The target is a CheW-like domain-containing protein from Jeotgalibaca: MQLVIFSLKDKVYAIRSSEVEEITDPQKWTDVPQSPAWLLGLINLRGNVISLIDFDKFLNNHQNPINEENLCYNNTVIINSGNRKVAFALGKVEEVIDIEDDHIQLAEEQVNDAIEGVLFRDDQIVNLINLPTLFSKNEG

The starting design is a helical minibinder of 81 residues: LSEAGKRALRNFLKSVPNPYAAMDAFLLILEEMPDSEPDADIERRIDFYREQLRALSEEVAREFDAEAARIRRERAARKAQ

Predicted complex (target, then binder):
């Protein structure tokens, strides 16, 4: 499988490249009034208007507002998730790699259900994101 | 729900080039509202968003309603488990 690898703060993540439509520079956005902190706003890419999501806030804290002033935004990654197209504001996209499926160690018990599994690369743990689960947030 | 909040949202909707983009943002917000949020607050948001979208397009408001109904069912199913 092919993975897009990106850093966010001191952690490393991956998304399947098949779910990634485009990787580009940081974008200016239009605020959406009364939106949650994880929704930065709307961006316009060549006439296509897309929701821009703060990935760190979306992954780690949907439920409580956080007064975090440190937005790590180095790349915009456009993804397709089910019937939705959204953009993530991410840290640095490091590389795109090909790996064998058996190199992914499946997560059986995780604090965050959105982490599908892990792999080891360059002495780092890379956290593979399950995008459908991330949007469903099945933590009820 | 406030008049200031309603005015801000109307101005936002006038600034977007496509009412479907606004609908998608509203649906994303609704889908990601915590299960602990009272159902009455969810319904007030749905009603408010629908009214704002209907002012721009009946077709978009109808599509929003259909998607909001799905969100209600999925939320109810999660809370029943």

The site is largely hydrophobic. The binder's first helix lies against a target loop around Pro33, and its second helix runs from target Val49 to a cluster formed by target Trp38, Ile53, Phe58 and Phe135, with target Arg84 nearby. All structures and binding effects here are computed, not measured, and may be mistaken.

Each candidate mutates the best design so far, initially the starting design, and is compared with it.

## Positions 29 and 31

On the second helix, binder Ile29 rests on target Ser35, Pro36 and Leu39, and binder Glu31 forms a salt bridge with target Arg84. Would Ile29 to Tyr together with Glu31 to His be worth keeping?

No, predicted binding declines, and no reliable bound arrangement emerges. Tyrosine may crowd the target loop, and histidine may suit the arginine poorly, but the two effects cannot be separated.

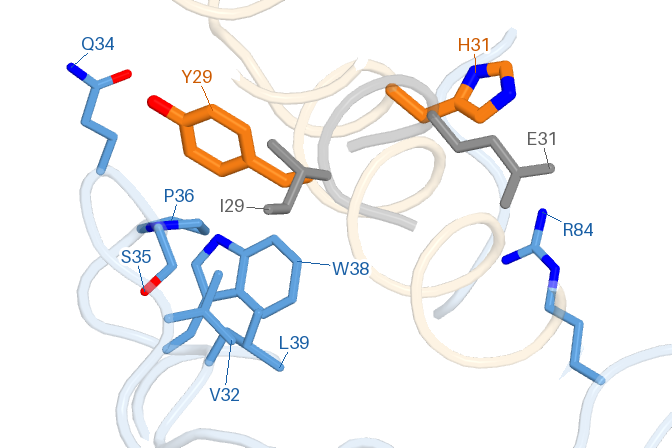
Ile29 to Tyr and Glu31 to His near target Pro36, Leu39 and Arg84, with old side chains gray, new ones orange and target residues blue. Each close-up shows one of several predicted models, with close polar atoms joined by dashes; a bond that most other predictions lack is treated as absent in the text.

## Position 31

How does Glu31 to Arg, which reverses the charge of the binder residue paired with target Arg84, change binding?

It erodes predicted binding severely, leaving the binder's placement uncertain. The likely cause is repulsion between two neighboring positive charges.

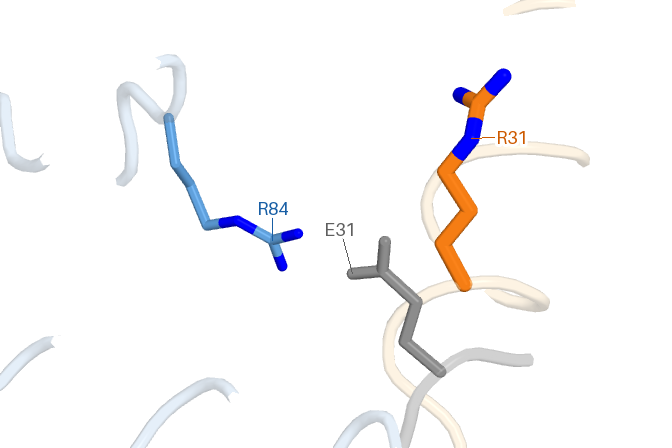
Glu31 to Arg beside target Arg84.

## Position 12

Binder Phe12, on the first helix, covers target Thr30, Val32, Pro33 and Leu42. Is Phe12 to Ala favorable or unfavorable for binding?

It is predicted to be strongly unfavorable, and the complex cannot be modelled with confidence. A methyl group presumably leaves bare much of the nonpolar surface that the ring buries.

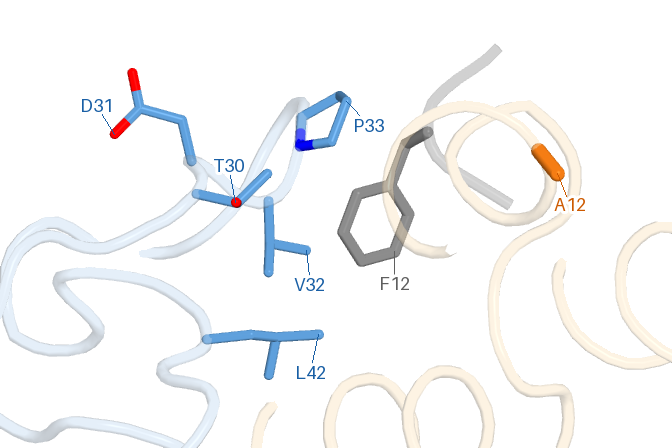
Phe12 to Ala, laid onto the earlier design's pose, with target Thr30, Val32, Pro33 and Leu42.

## Position 8

One helical turn earlier, binder Ala8 sits against target Pro33. How would Ala8 to Trp change the interaction?

It would be expected to weaken it greatly. No dependable pose is available to inspect, but so large a ring probably cannot fit where the helix approaches the target loop.

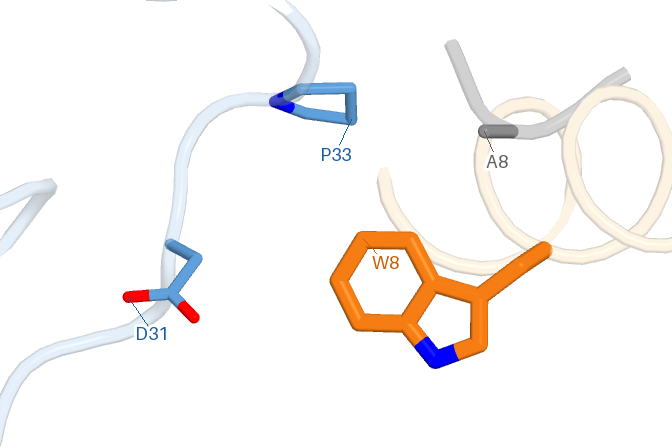
Ala8 to Trp, laid onto the earlier design's pose, with target Asp31 and Pro33.

## Position 32

At the end of the second helix, binder Glu32 lies against target Trp38, Phe58 and Phe135. If Glu32 to Gln were adopted, would it be worth keeping?

Yes, predicted binding improves, and the mutation is carried forward. Glutamine touches target Trp38, Phe58 and Lys137 and forms a hydrogen bond to the backbone of target Phe135. A neutral amide is probably easier to bury among aromatic rings than a carboxylate, and it can also donate a hydrogen bond.

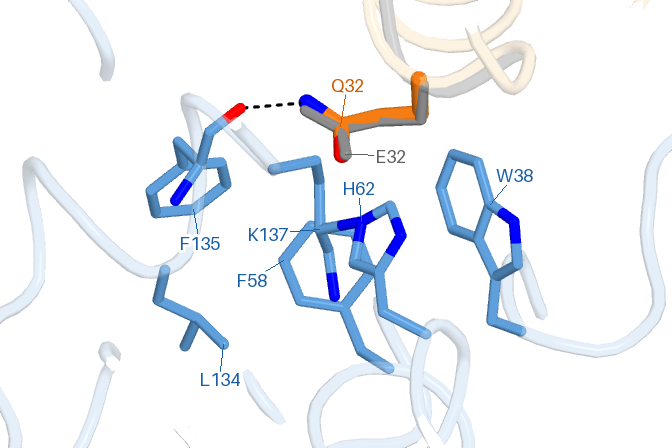
Glu32 to Gln among target Trp38, Phe58, Phe135 and Lys137.

## Position 1

In the best design so far, the terminal Leu1 contacts target Gln34. What does Leu1 to Tyr do to binding?

It leaves computed binding about as it is, so leucine stays. Tyrosine reaches target Pro33 as well as Gln34, but an extra contact from a presumably mobile chain end may be worth little.

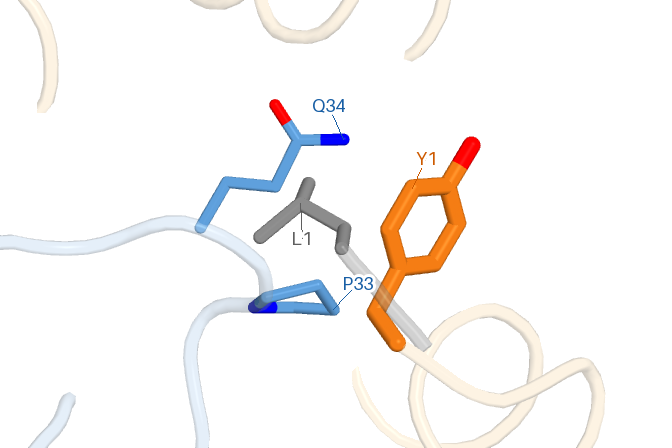
Leu1 to Tyr near target Pro33 and Gln34, with the old binder laid onto the new pose.

## Position 28

Binder Leu28 points from the second helix toward target Trp38, Ile53 and Phe135. Does Leu28 to Phe count as favorable or unfavorable?

The prediction is favorable, and Phe28 joins Gln32 in the best design so far. The ring keeps those partners and adds target Ser51, Arg84 and Val86, suggesting a pocket with more room than leucine fills.

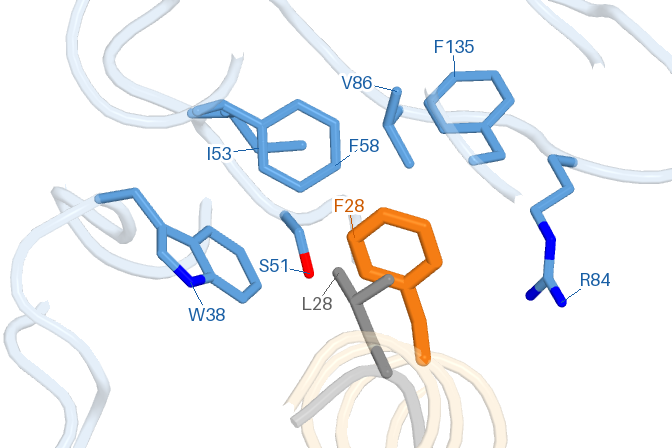
Leu28 to Phe among target Trp38, Ile53, Arg84, Val86 and Phe135.

## Positions 13 and 32

Binder Leu13, on the first helix, grazes target Leu42, while binder Gln32 lies on the aromatic cluster and bonds to the backbone of target Phe135. How would Leu13 to Met with Gln32 to Trp alter the interaction?

The pair would weaken it sharply, by prediction, and is dropped. Met13 makes no lasting target contact, and Trp32 retains target Trp38 and Phe58 but loses Phe135 and the hydrogen bond. That loss is a plausible cause, though neither mutation is tested alone.

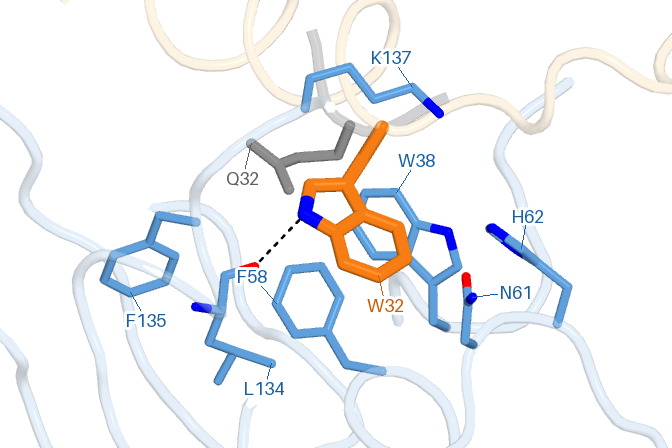
Gln32 to Trp beside target Trp38, Phe58 and Phe135.

## Positions 25 and 34

Binder Ala25, on the second helix, only brushes target Leu42, Val49 and Ser51, and binder Pro34, in the following loop, just reaches target His62. Would Ala25 to Thr with Pro34 to Gly be worth adopting?

Not especially; predicted binding barely changes, and neither is kept. Thr25 settles against target Leu42 and Val49, Gly34 skims target Asn138, and binder Arg45 gains contact with target Ser35. Closer packing might be offset by a floppier loop, but the contacts do not settle this.

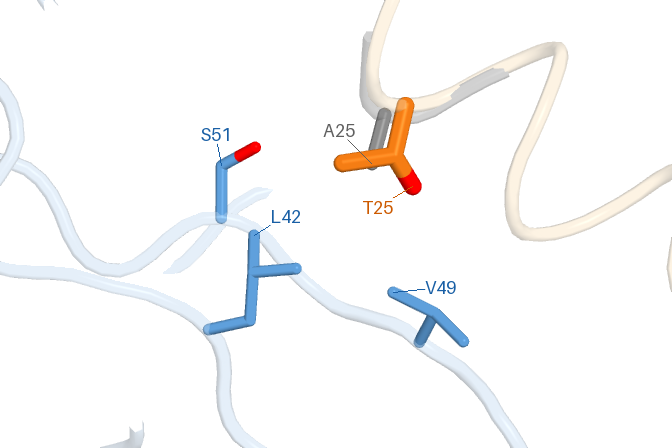
Ala25 to Thr near target Leu42, Val49 and Ser51.

## Positions 12 and 28

Binder Phe12 now covers target Thr30, Leu42, Ile43, Asn44 and Val49, and binder Phe28 fills the pocket around target Ile53. How does binding respond to Phe12 to Arg plus Phe28 to Asp?

Predicted binding erodes badly, with no credible docked structure, so both rings stay. Burying charges on largely nonpolar patches probably costs favorable interactions with water while also giving up the packing of the rings.

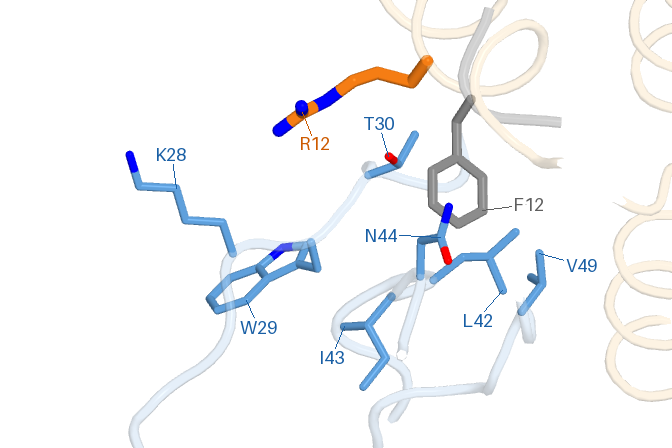
Phe12 to Arg near target Thr30, Leu42, Asn44 and Val49.

## Position 16

Binder Val16, in the loop after the first helix, touches target Val49. Is Val16 to Ile favorable or unfavorable?

Neither; it looks neutral in the prediction, and valine remains. Isoleucine also reaches target Asn44, but one more carbon against a polar residue may add little.

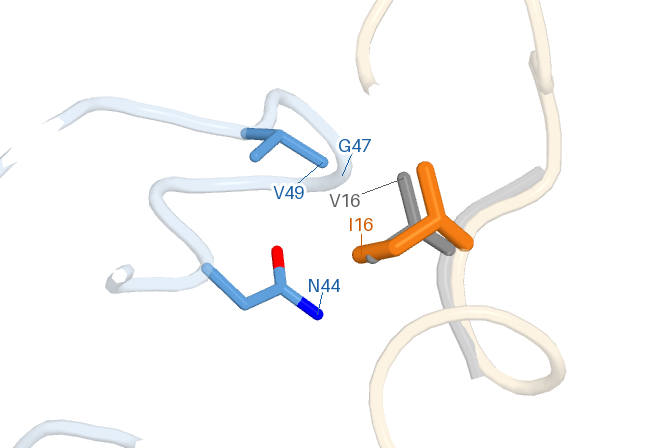
Val16 to Ile with target Asn44, Gly47 and Val49.

## Position 22

On the second helix, binder Ala22 makes only glancing contact with target Val49. How would Ala22 to Ser affect the interaction?

It would weaken the modelled interaction greatly, so alanine stays. Serine makes the same faint contact, which leaves the result unexplained. An unpaired hydroxyl or serine's lower preference for helices could be responsible.

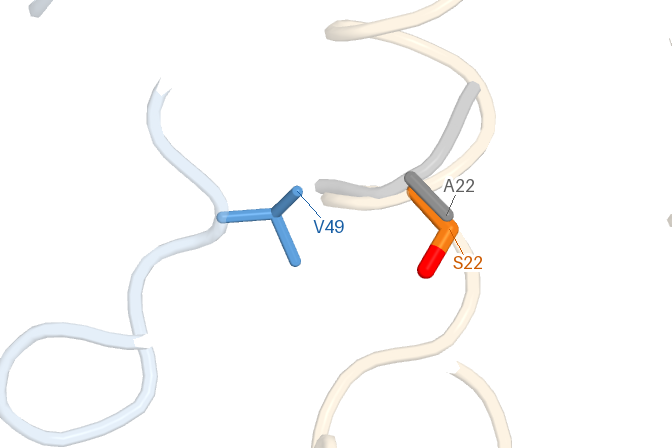
Ala22 to Ser beside target Val49.

## Position 45

From the third helix, binder Arg45 forms a hydrogen bond to the backbone of target Gln34. Would Arg45 to Leu earn a place in the design?

Not particularly; computed binding hardly moves, and arginine is retained. Leucine leans on target Gln34, while binder Ile29 gains target Trp38 and binder Met33 gains target Pro36. The added packing may roughly repay the lost bond.

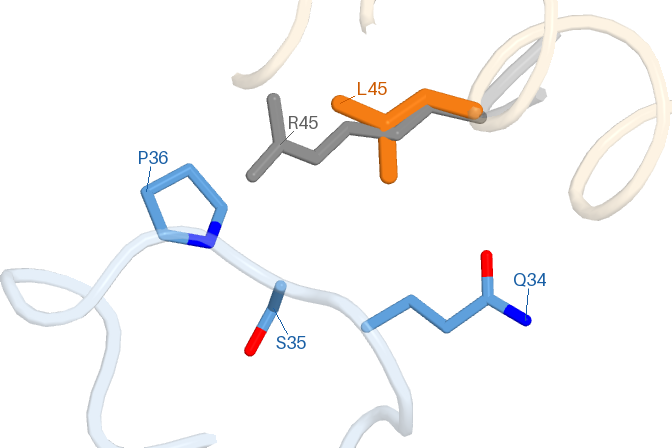
Arg45 to Leu near target Gln34, Ser35 and Pro36.

## Position 29

Binder Ile29 rests on target Pro36 and Leu39 in the best design so far. What does Ile29 to Glu do to binding?

It reduces predicted binding and is set aside. Glutamate keeps target Leu39 but loses Pro36, and its charge probably suits this nonpolar spot less well than a branched hydrocarbon does.

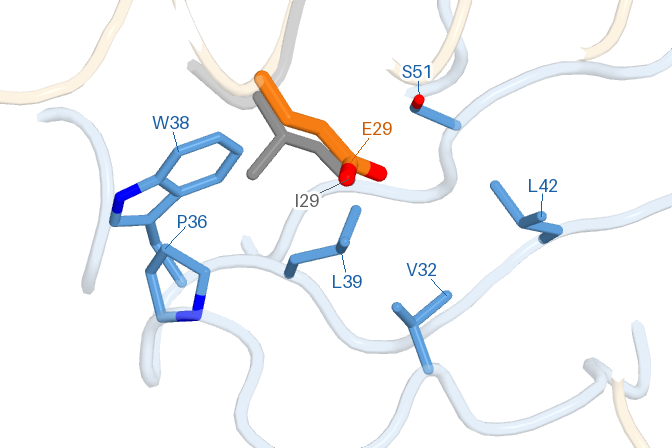
Ile29 to Glu near target Pro36, Trp38 and Leu39.

## Position 31 again

Binder Glu31 is at this stage only loosely in touch with target Arg84 and Lys137. Does Glu31 to Met favor or disfavor binding?

Neither; the predicted effect is neutral, and glutamate stays. Methionine lightly contacts target Arg84 and Asn138. Set beside the arginine candidate, this suggests that avoiding a positive charge matters more here than keeping a salt bridge.

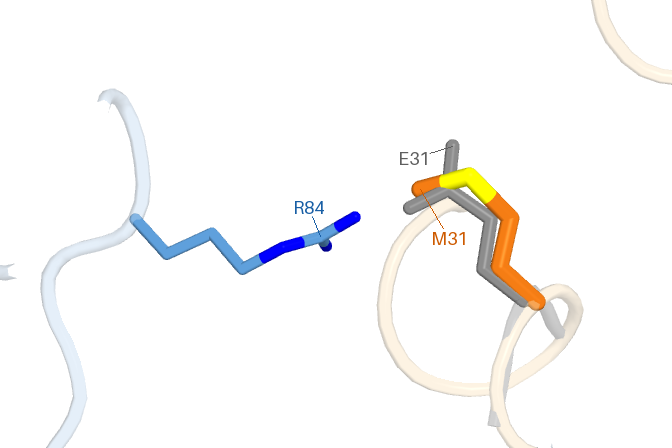
Glu31 to Met beside target Arg84.

## Positions 6 and 21

Binder Lys6, on the first helix, scarcely reaches target Pro33, and binder Ala21, on the second, sits on target Val49. How would Lys6 to Thr with Ala21 to Ser change the interaction?

They are predicted to strengthen it greatly, and both are carried forward. Thr6 remains marginal, whereas Ser21 contacts target Asn48 and Val49 and forms a hydrogen bond to the latter's backbone. Binder Val16 also gains target Asn44 and Gly47, and binder Leu1 gains target Gln34. The new bond may anchor this end of the interface, although the pair shares the credit.

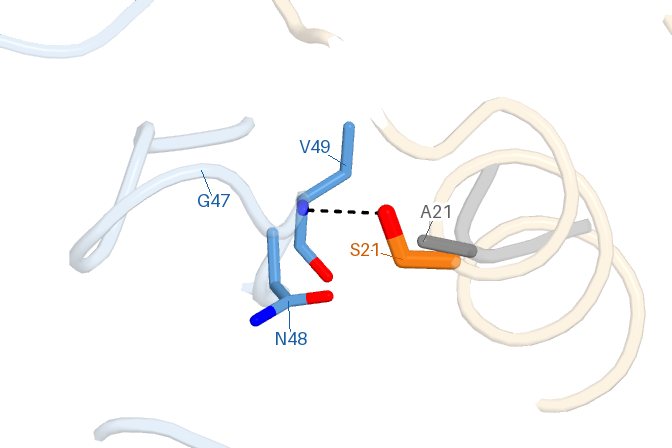
Ala21 to Ser with target Gly47, Asn48 and Val49.

## Position 28 again

Binder Phe28 is surrounded by target Trp38, Ile53, Arg84, Val86 and Phe135. If Phe28 to Tyr were made, should it be kept?

No, modelled binding declines. Tyrosine picks up target Ser81 but loses Trp38 and Phe135, and binder Met33 parts from target Pro36. Accommodating the hydroxyl seems to draw the ring away from its aromatic partners.

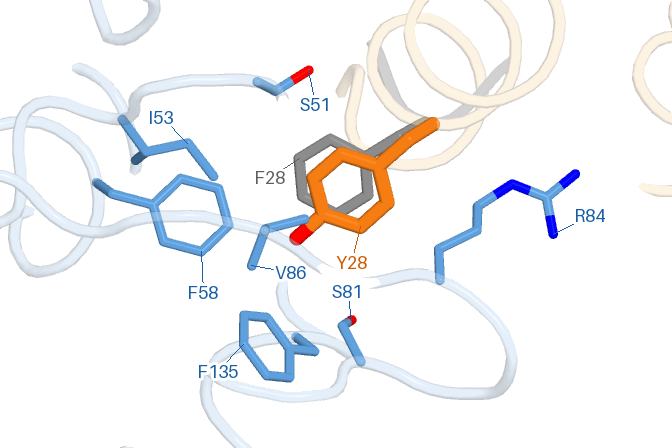
Phe28 to Tyr among target Ile53, Ser81, Arg84, Val86 and Phe135.

## Positions 21 and 28

Binder Ser21 bonds to the backbone of target Val49, and binder Phe28 reaches target Trp38 and Phe135 in its pocket. How does Ser21 to Ala combined with Phe28 to Leu change binding?

It erodes predicted binding steeply, and neither is adopted. Ala21 loses the hydrogen bond, and Leu28 only skims the pocket. Binder Val16 loses target Gly47 and Asn48, and binder Asn18 loses its bond to that asparagine. New contacts with target Pro33 and Gln34 evidently do not compensate. Both ends of the second helix appear to loosen, even with Thr6 still present.

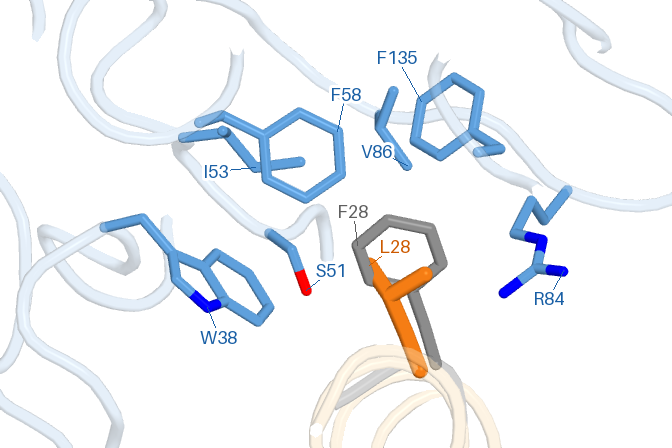
Phe28 to Leu among target Trp38, Ile53, Val86 and Phe135.

## Positions 12 and 25

Binder Phe12 covers the patch around target Leu42 and Val49, two residues that binder Ala25 lightly touches. Is Phe12 to Tyr with Ala25 to Asn favorable or unfavorable?

The computed result is very unfavorable, with no trustworthy pose, and the pair is rejected. Both mutations bring polar groups to the same nonpolar patch, where they may lack partners, and either could be responsible.

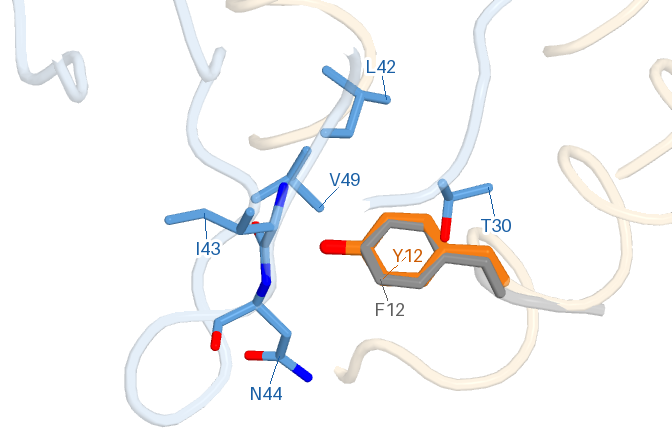
Phe12 to Tyr near target Thr30, Leu42, Asn44 and Val49.

## What the target wants

The best design overall carries Lys6 to Thr, Ala21 to Ser, Leu28 to Phe and Glu32 to Gln. Its interface is confidently modelled, and it is predicted to bind far better than the start.

Its sequence is: LSEAGTRALRNFLKSVPNPYSAMDAFLFILEQMPDSEPDADIERRIDFYREQLRALSEEVAREFDAEAARIRRERAARKAQ

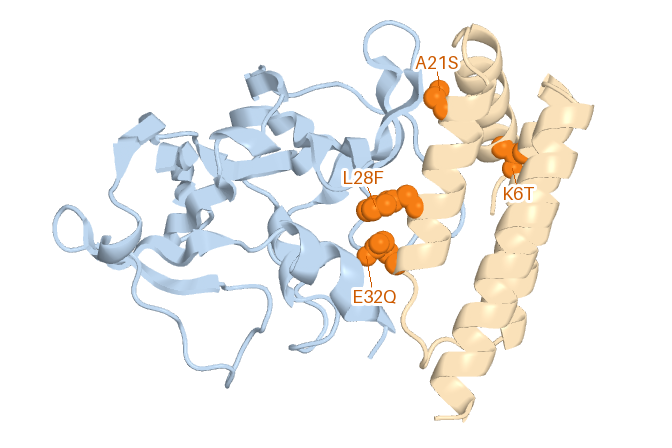
The whole final complex, with the target pale blue, the binder pale orange and side chains that differ from the start as orange spheres.

The predictions favor two phenylalanines on the binder: one at position 12 over target Leu42 and Val49, and one at 28 in the pocket lined by target Trp38, Ile53, Val86 and Phe135. They also favor neutral polar side chains that bond to the target's backbone, with Gln32 reaching target Phe135 and Ser21, introduced alongside Thr6, reaching target Val49. In support, they prefer alanine at binder positions 8 and 22 and a nonpolar isoleucine at 29. Binder positions 1, 16 and 45 tolerate the alternatives tried without predicted gain.

The same predictions argue against a positive charge at binder position 31, a negative one at 29 or 32, great bulk at 8, removal of the ring at 12, and an added hydroxyl at 22 or 28. Paired mutations cast less certain doubt on tryptophan at 32 and on polar or charged groups at 12. Overall, they favor close nonpolar packing, with polar groups placed where the target offers a hydrogen bond partner.